Student: The target is the DUF6894 domain-containing protein from Methylobacterium soli: MPRYTFTVVFGTEAVEQPFVRSLGDADAAWQAARVMIRELMTATADARLISAAMIVTDAAGEIVFELPFAEVMT

The starting nanobody, numbered sequentially along its chain, is: QVQLQESGGGLVQAGGSLRLSCAASAAFIGIESMGWYRQAPGKERAAAAAADYRGNTYAADSVKGRFTISRDNAKNTVYLQMNSLKPEDTAVYYCAATRLFDDELAYWGQGTQVTVSS

Computed backbone of the complex, before any changes:
Amino acid sequence: MPRYTFTVVFGTEAVEQPFVRSLGDADAAWQAARVMIRELMTATADARLISAAMIVTDAAGEIVFELPFAEVMT
Amino acid sequence: QVQLQESGGGLVQAGGSLRLSCAASAAFIGIESMGWYRQAPGKERAAAAAADYRGNTYAADSVKGRFTISRDNAKNTVYLQMNSLKPEDTAVYYCAATRLFDDELAYWGQGTQVTVSS
Repeated sequence: MPRYTFTVVFGTEAVEQPFVRSLGDADAAWQAARVMIRELMTATADARLISAAMIVTDAAGEIVFELPFAEVMT
Repeated sequence: QVQLQESGGGLVQAGGSLRLSCAASAAFIGIESMGWYRQAPGKERAAAAAADYRGNTYAADSVKGRFTISRDNAKNTVYLQMNSLKPEDTAVYYCAATRLFDDELAYWGQGTQVTVSS
């Protein structure tokens, strides 16, 4: 299964420890990113997360999509 | 890389109290659980207490009623309030943390010495 890397960024600053998952395709990666964002918001009381985004890259390092945390909320 | 910084250890008389703190670096987002292990001289490292991000807590039977763990998610910090300390509580106390979506990695602090004299 393809490997995807999920990196949280605050503006131009990346969090040093991305998350890695093996998933069937990019649609599966998008669904996983939505779940991850909701769980991270629950586990982390950092107000900067409301302005954060998740950048998802494939095994070649190419950006598959970017998902702002604010778009997953509500 | 993620860093855990312990503080609050020291020398205390039996019956006394100490409060340990462990702060995770700001880059550590998605902390699932944080807690304390301890290792007494000549013994294996053993879990003492832990808290997850949802408020569930664990304490070993040997410390229940005396040790209270609490977690401040806003500060990425866990606290261990140790009351009614006994000489058998003498150990190096290590902070440990796990991360959401990463089942195989535990992160460890360098340890802080707690010494309880009679």

All structures here are predicted, and each verdict on binding is computed from them rather than measured.

What happens with Thr98→Val/Leu100→Met in the nanobody?

Tutor: Predicted affinity is about the same, so the parent sequence stays. Both positions are in CDR3. Leu100 rests against the target's Glu39, and the longer methionine also reaches Ala43 on the same helix, with no net benefit. Neither threonine nor valine at 98 makes steady contact.

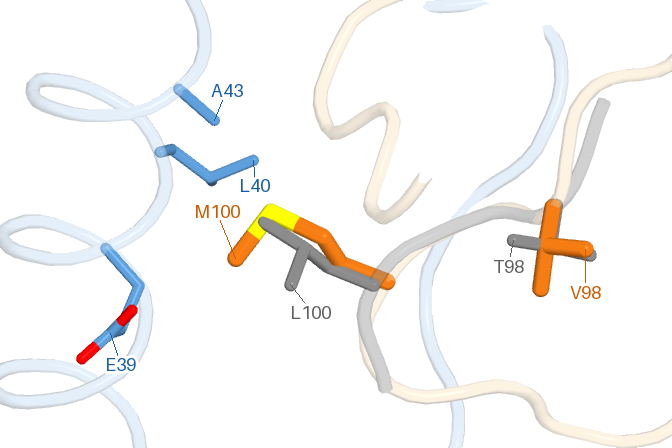
Leu100→Met/Thr98→Val, with old side chains in gray, new ones in orange, and target Glu39, Leu40 and Ala43 in blue. Throughout, dashed lines are the polar contacts of just the one model drawn; a bond that most other predictions lack is treated as absent in the text.

Student: What about Glu32→Lys/Tyr58→Asn/Thr98→Val?

Tutor: This mutant is about level by the score and is not kept. None of these positions steadily touches the target before or after, which may be why even a charge reversal in CDR1 is tolerated here.

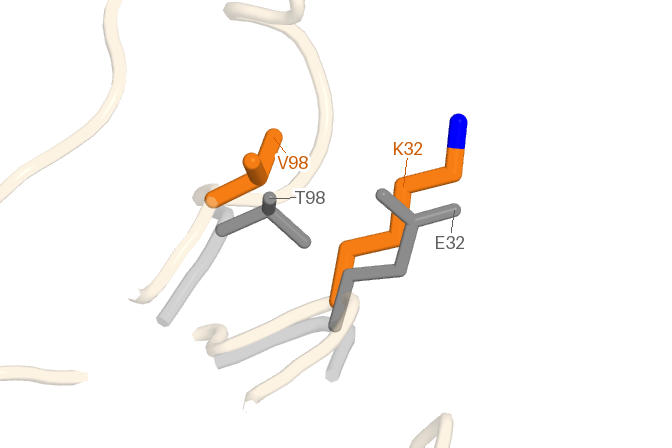
Glu32→Lys/Thr98→Val, with no target residue near enough to draw.

Student: And Ile29→Glu/Tyr53→Val/Tyr107→Asn?

Tutor: These are predicted to weaken binding, and the mutant cannot be placed reliably on the target. In the parent, Ile29 lies against target Val15, while Tyr53 hydrogen-bonds to target Glu39 and covers Thr42 and Ala43. A charge at 29 and the loss of the ring and hydroxyl at 53 could each be costly. Tyr107 only grazes target Gln17.

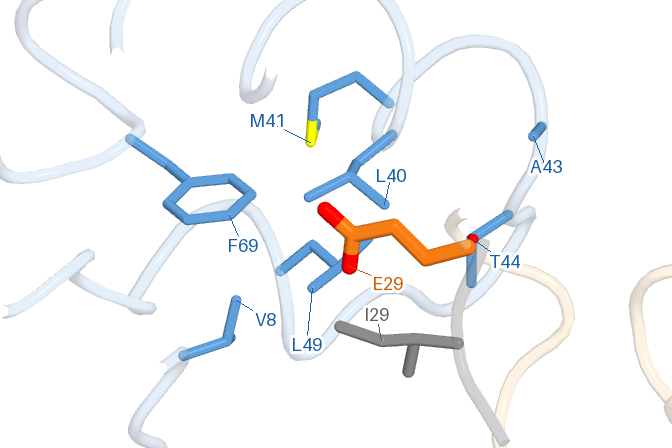
Ile29→Glu laid onto the parent's pose, near target Val8, Leu40, Thr44 and Leu49.

Student: How does Gly30→Arg/Leu100→Ile/Tyr107→Phe fare?

Tutor: It is inferior by the score, with an uncertain binding geometry. The parent's Gly30 makes a backbone hydrogen bond to target Thr44, and a bulky arginine might obstruct that approach. Isoleucine at 100 also changes the shape facing target Glu39, but the effects cannot be separated.

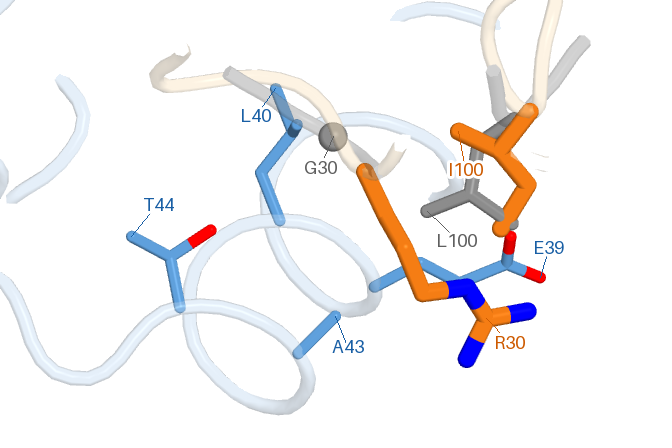
Leu100→Ile/Gly30→Arg beside target Glu39, Leu40, Ala43 and Thr44.

Student: What does Tyr53→Leu/Arg99→Leu/Leu100→Phe do?

Tutor: It is predicted to destabilize the complex. The new contacts are unclear, but the parent's Arg99 hydrogen-bonds to the backbone of target Gln17 and Pro18 and leans on Phe19. A leucine side chain can supply neither those bonds nor the one from Tyr53 to target Glu39, so lost polar contacts are a plausible cause.

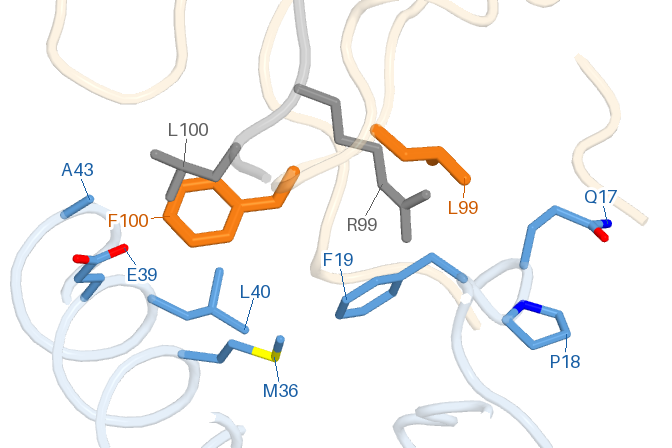
Leu100→Phe/Arg99→Leu with target Gln17, Pro18, Phe19 and Glu39.

Student: And Gly30→Ser/Leu100→Met?

Tutor: This pair is predicted to strengthen binding, and the mutant becomes the parent sequence. Ser30 trades glycine's bond to target Thr44 for backbone and side-chain hydrogen bonds to Glu16, and touches target Phe19. Met100 spreads over target Glu39, Leu40 and Ala43, where leucine meets only Glu39; its flexible chain may follow the helix surface more easily.

Elsewhere, target Glu16 gains a salt bridge with binder Arg99 and a backbone hydrogen bond with Ile29, while losing its bond with Gln1. Binder Asn73 now meets target Ala43. Neither substitution is tested alone, so the gain belongs to the pair.

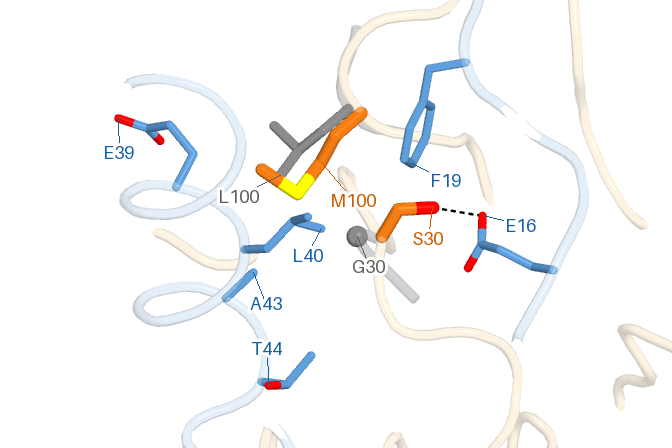
Leu100→Met/Gly30→Ser with target Glu16, Phe19, Glu39, Leu40, Ala43 and Thr44.

Student: What comes of Glu32→Lys/Thr98→Val/Tyr107→Phe?

Tutor: Predicted affinity is lower than the new parent's, and no dependable arrangement emerges. The contacts do not explain this: binder Glu32 and Thr98 have no steady target partner, and Tyr107 only brushes target Gln17.

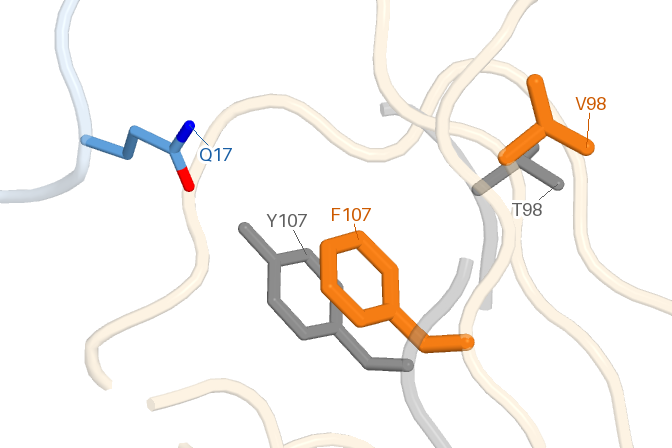
Tyr107→Phe/Thr98→Val with target Gln17.

Student: How about Ser30→Gly/Glu32→Lys?

Tutor: Binding is predicted to weaken, and the mutant's placement is uncertain. Glycine lacks the hydroxyl that Ser30 offers to target Glu16, which may matter in this parent. The charge reversal at 32 could also contribute.

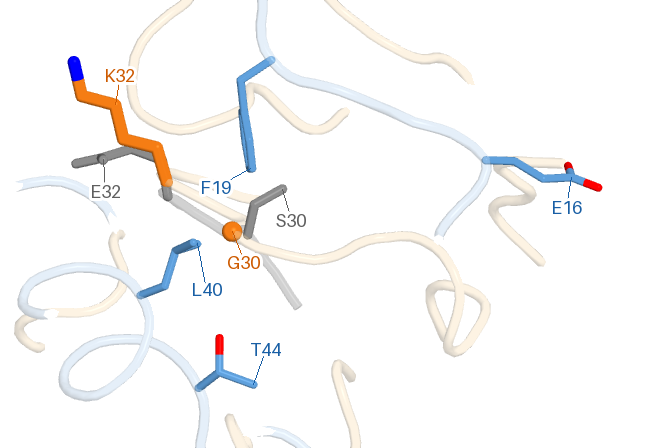
Ser30→Gly/Glu32→Lys with target Glu16, Phe19, Leu40 and Thr44.

Student: And Phe28→Arg/Thr98→Val?

Tutor: By the score, this mutant is inferior. The parent's Phe28 hardly reaches target Glu16, and Thr98 makes no lasting contact. With no trustworthy model of the new interface, the cause remains open.

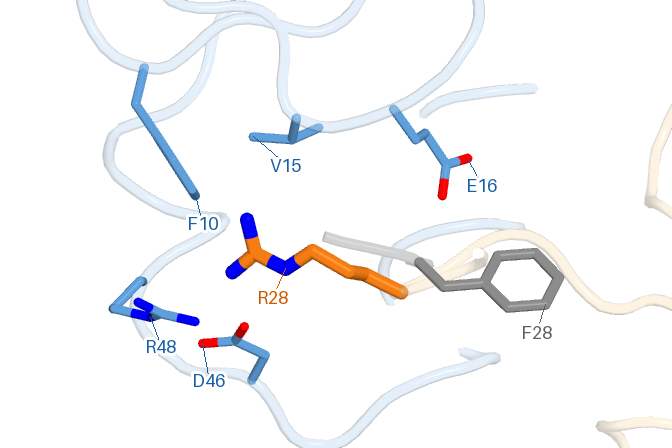
Phe28→Arg among target Phe10, Val15, Glu16, Asp46 and Arg48.

Student: What is the effect of Ile29→Met/Tyr53→Ile/Arg99→Lys?

Tutor: Predicted affinity is far lower, with no reliable docking. In this parent, Ile29 nestles against target Val8, Val15, Leu40 and Leu49, a hydrophobic cluster that may prefer its branched shape. Isoleucine at 53 cannot keep tyrosine's hydrogen bond to target Glu39. Lysine at 99 retains the charge but lacks arginine's broad guanidinium group, which can engage target Glu16 and the Gln17 backbone together.

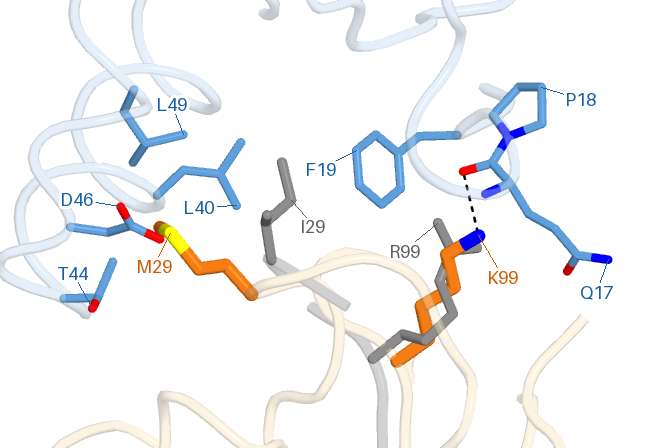
Ile29→Met/Arg99→Lys with target Gln17, Pro18, Phe19, Leu40 and Leu49.

Student: What about Ala26→Gln/Ile29→Ser/Met100→Lys?

Tutor: These are predicted to destabilize the complex greatly, leaving its geometry unresolved. Serine removes most of the hydrophobic bulk at 29, and lysine puts a charge where Met100 covers target Leu40 and Ala43. Both probably suit these nonpolar surfaces poorly. Ala26 makes only glancing contact with target Arg48.

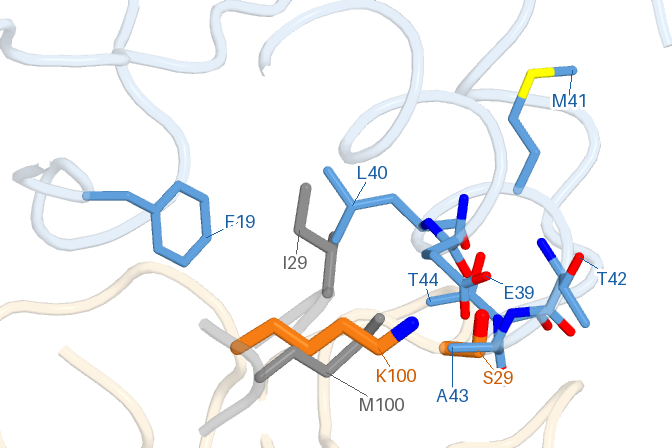
Ile29→Ser/Met100→Lys laid onto the parent's pose, with target Phe19, Glu39, Leu40 and Ala43.

Student: And Phe28→Leu/Phe101→Val?

Tutor: The mutant is far inferior by the score and has no well-defined position on the target. The parent's Phe101 sits between the target's strand residue Phe19 and helix residues Met36, Glu39 and Leu40. Valine is probably too small to span that space, though the substitution at 28 may share the blame.

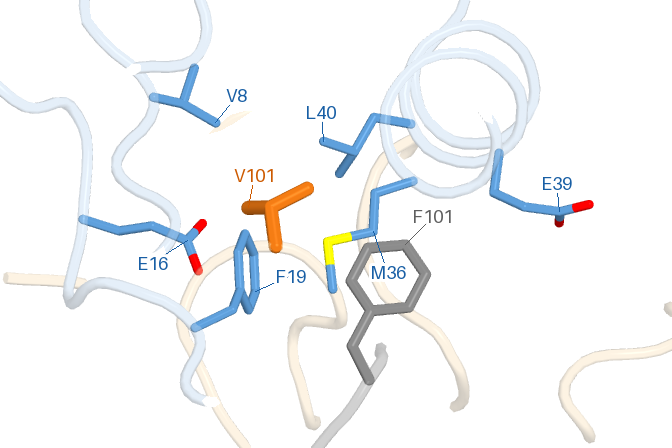
Phe101→Val laid onto the parent's pose, with target Phe19, Met36, Glu39 and Leu40.

Student: How does Phe28→Arg/Tyr58→Asn/Tyr107→Phe fare?

Tutor: Predicted affinity is higher, and all three substitutions enter the parent sequence. Where phenylalanine only skims the target loop, Arg28 forms a salt bridge with its Glu13, hydrogen-bonds to the Ala14 backbone, lies along Val15 and Glu16, and pairs backbone to backbone with Gln17. A long, positive side chain seems well matched to this acidic loop.

Binder Tyr53 adds packing against target Glu39. Meanwhile, Ile29 loses target Val8 and its bond to Glu16, and Ser30 leaves target Phe19. Asn58 and Phe107 make no steady contact, yet Arg28 cannot take sole credit, since the mutant combining it with Val98 is inferior by the score.

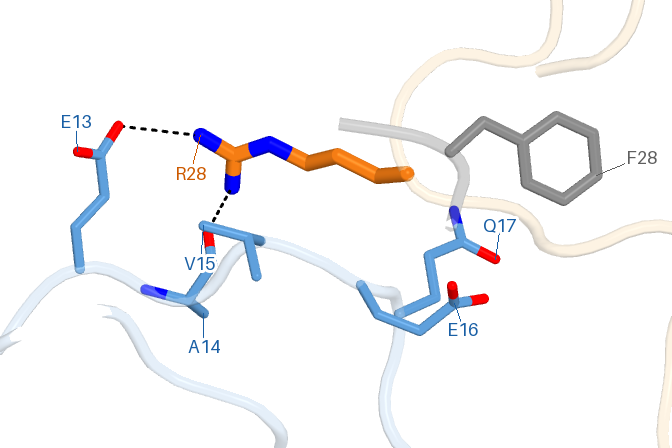
Phe28→Arg beside target Glu13, Ala14, Val15, Glu16 and Gln17.

Student: What does Ser30→Gly/Tyr53→Pro/Arg54→Glu do?

Tutor: It is predicted to weaken binding sharply. Both CDR2 positions let go of the target helix: Pro53 loses tyrosine's contacts with Glu39, Thr42 and Ala43, and Glu54 loses arginine's salt bridge to Glu39, which may now repel it. Gly30 gives up the bonds to target Glu16. The nanobody also shifts, taking Met100 off target Leu40 and bringing Arg28 near the like charge of target Arg48.

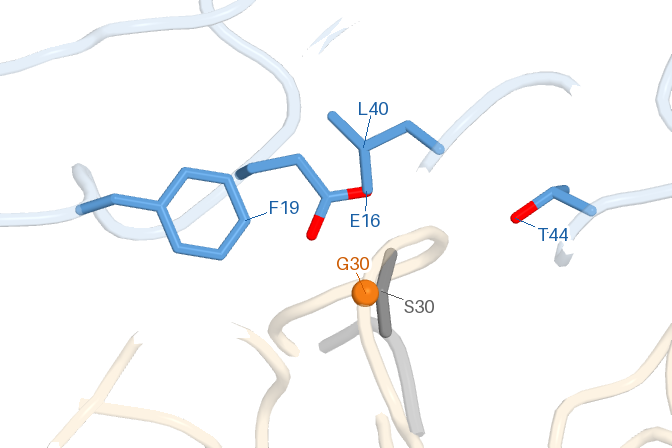
Ser30→Gly with target Glu16, Phe19, Leu40 and Thr44.

Student: And Ser30→Gly/Glu32→Lys/Leu105→Pro?

Tutor: This set is predicted to stabilize the complex and gives the new parent sequence. Gly30 exchanges serine's bonds to target Glu16 for a backbone bond to Thr44, and Ile29 gains contact with target Glu16, Phe19 and Leu40. In return, Arg28 loses its packing on target Glu16 and its backbone pairing with Gln17, and Tyr53 loses its hydrogen bond to target Glu39.

Neither Lys32 nor Pro105 steadily touches the target. The same substitutions at 30 and 32 lower predicted affinity in an earlier parent, so the difference presumably lies in Pro105, perhaps stiffening CDR3, or in the substitutions acquired since.

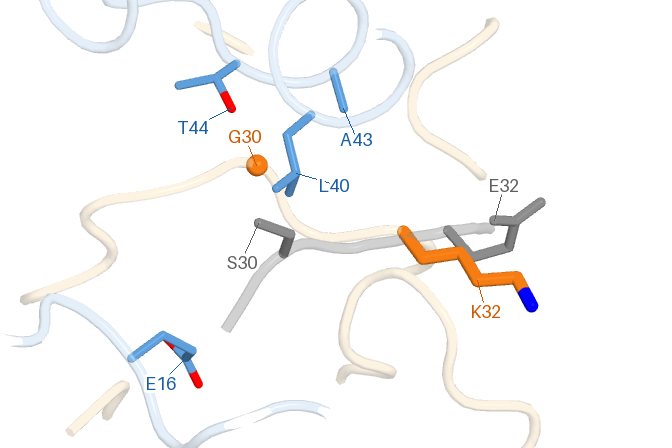
Ser30→Gly/Glu32→Lys with target Glu16, Leu40, Ala43 and Thr44.

Student: What happens with Gly30→Arg/Tyr53→Thr/Phe107→Arg?

Tutor: Predicted affinity is much lower, and the new contacts cannot be assigned. Arginine may again crowd the approach of position 30 to target Thr44, while threonine offers less surface than Tyr53 for covering target Thr42 and Ala43. The parent's Phe107 scarcely meets target Glu16.

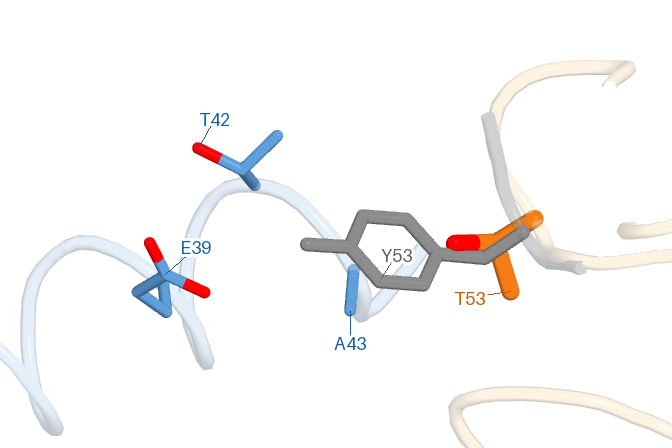
Tyr53→Thr laid onto the parent's pose, beside target Glu39, Thr42 and Ala43.

Student: How about Gly30→Ser/Tyr53→Trp/Arg99→Lys?

Tutor: It is far inferior by the score, with no convincing bound arrangement. Serine at 30 is accommodated in earlier parents, so suspicion falls more on the others. Tryptophan may be too large against target Thr42 and Ala43, and lysine may fail to reproduce Arg99's network with target Glu16, Gln17 and Pro18.

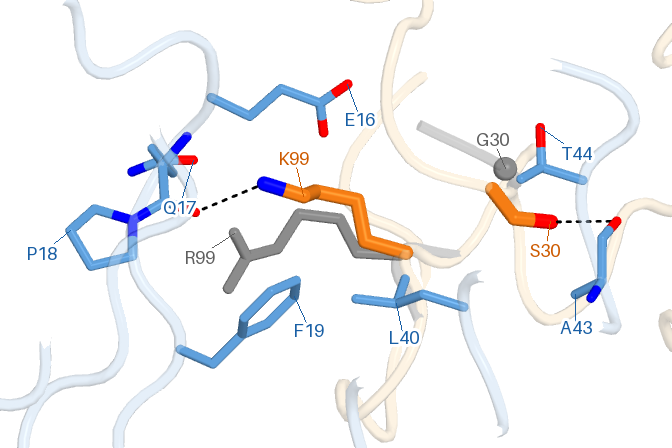
Arg99→Lys/Gly30→Ser with target Glu16, Gln17, Pro18, Phe19 and Thr44.

Student: And Arg28→Ile/Gly30→Asn/Phe101→Gly?

Tutor: Binding is predicted to weaken greatly, and the mutant's orientation is doubtful. Isoleucine cannot keep Arg28's salt bridge to target Glu13, and glycine at 101 removes the ring between target Phe19 and the helix. Asparagine also adds bulk near target Thr44. Any of these could contribute.

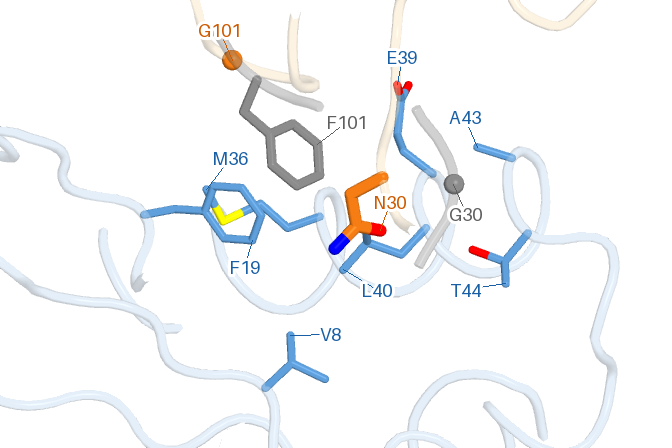
Gly30→Asn/Phe101→Gly laid onto the parent's pose, with target Phe19, Met36, Leu40 and Thr44.

Student: What comes of Arg99→Tyr/Phe101→Ser?

Tutor: The pair is predicted to destabilize the complex severely, and no clear binding mode remains. Tyrosine lacks the charge that pairs Arg99 with target Glu16, and a small, polar serine is unlikely to replace Phe101 against target Phe19, Met36 and Leu40.

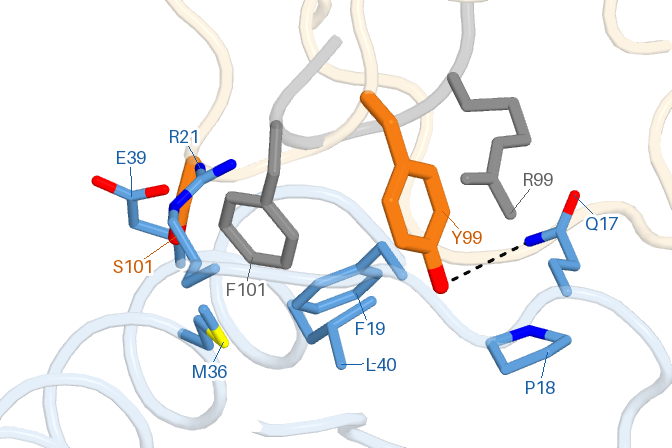
Phe101→Ser/Arg99→Tyr with target Gln17, Pro18, Phe19, Met36 and Leu40.

Student: Which design is best overall, and what does this target want from a binder?

Tutor: The best carries Phe28→Arg/Glu32→Lys/Tyr58→Asn/Leu100→Met/Leu105→Pro/Tyr107→Phe, with position 30 back at glycine. Its predicted affinity is far higher than the starting nanobody's, though the modelled interface is only moderately confident. Its sequence is: QVQLQESGGGLVQAGGSLRLSCAASAARIGIKSMGWYRQAPGKERAAAAAADYRGNTNAADSVKGRFTISRDNAKNTVYLQMNSLKPEDTAVYYCAATRMFDDEPAFWGQGTQVTVSS

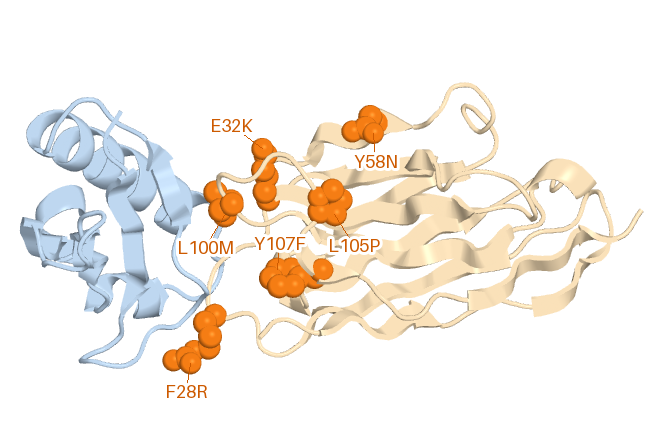
The whole final complex, with the target in pale blue, the binder in pale orange, and side chains that differ from the start as orange spheres.

Tutor: The predictions favor positive charge toward the target's acidic loop: binder Arg28 for Glu13, and Arg99 for Glu16 and the neighboring backbone. Beside that, they favor hydrophobic coverage, with binder Ile29 against target Phe19, Leu40 and Leu49, a flexible Met100 along the helix, and an aromatic Phe101 between helix and strand. Binder Tyr53 covers target Thr42 and Ala43, and position 30 does best when small, as glycine or serine depending on the surrounding sequence.

They disfavor mutants with polar residues at 29, arginine at 30, lysine at 100, small side chains at 101, or replacements for Tyr53 or Arg99, even conservative ones. Because every mutant combines substitutions, these preferences are inferences, and a substitution can fare differently in different company.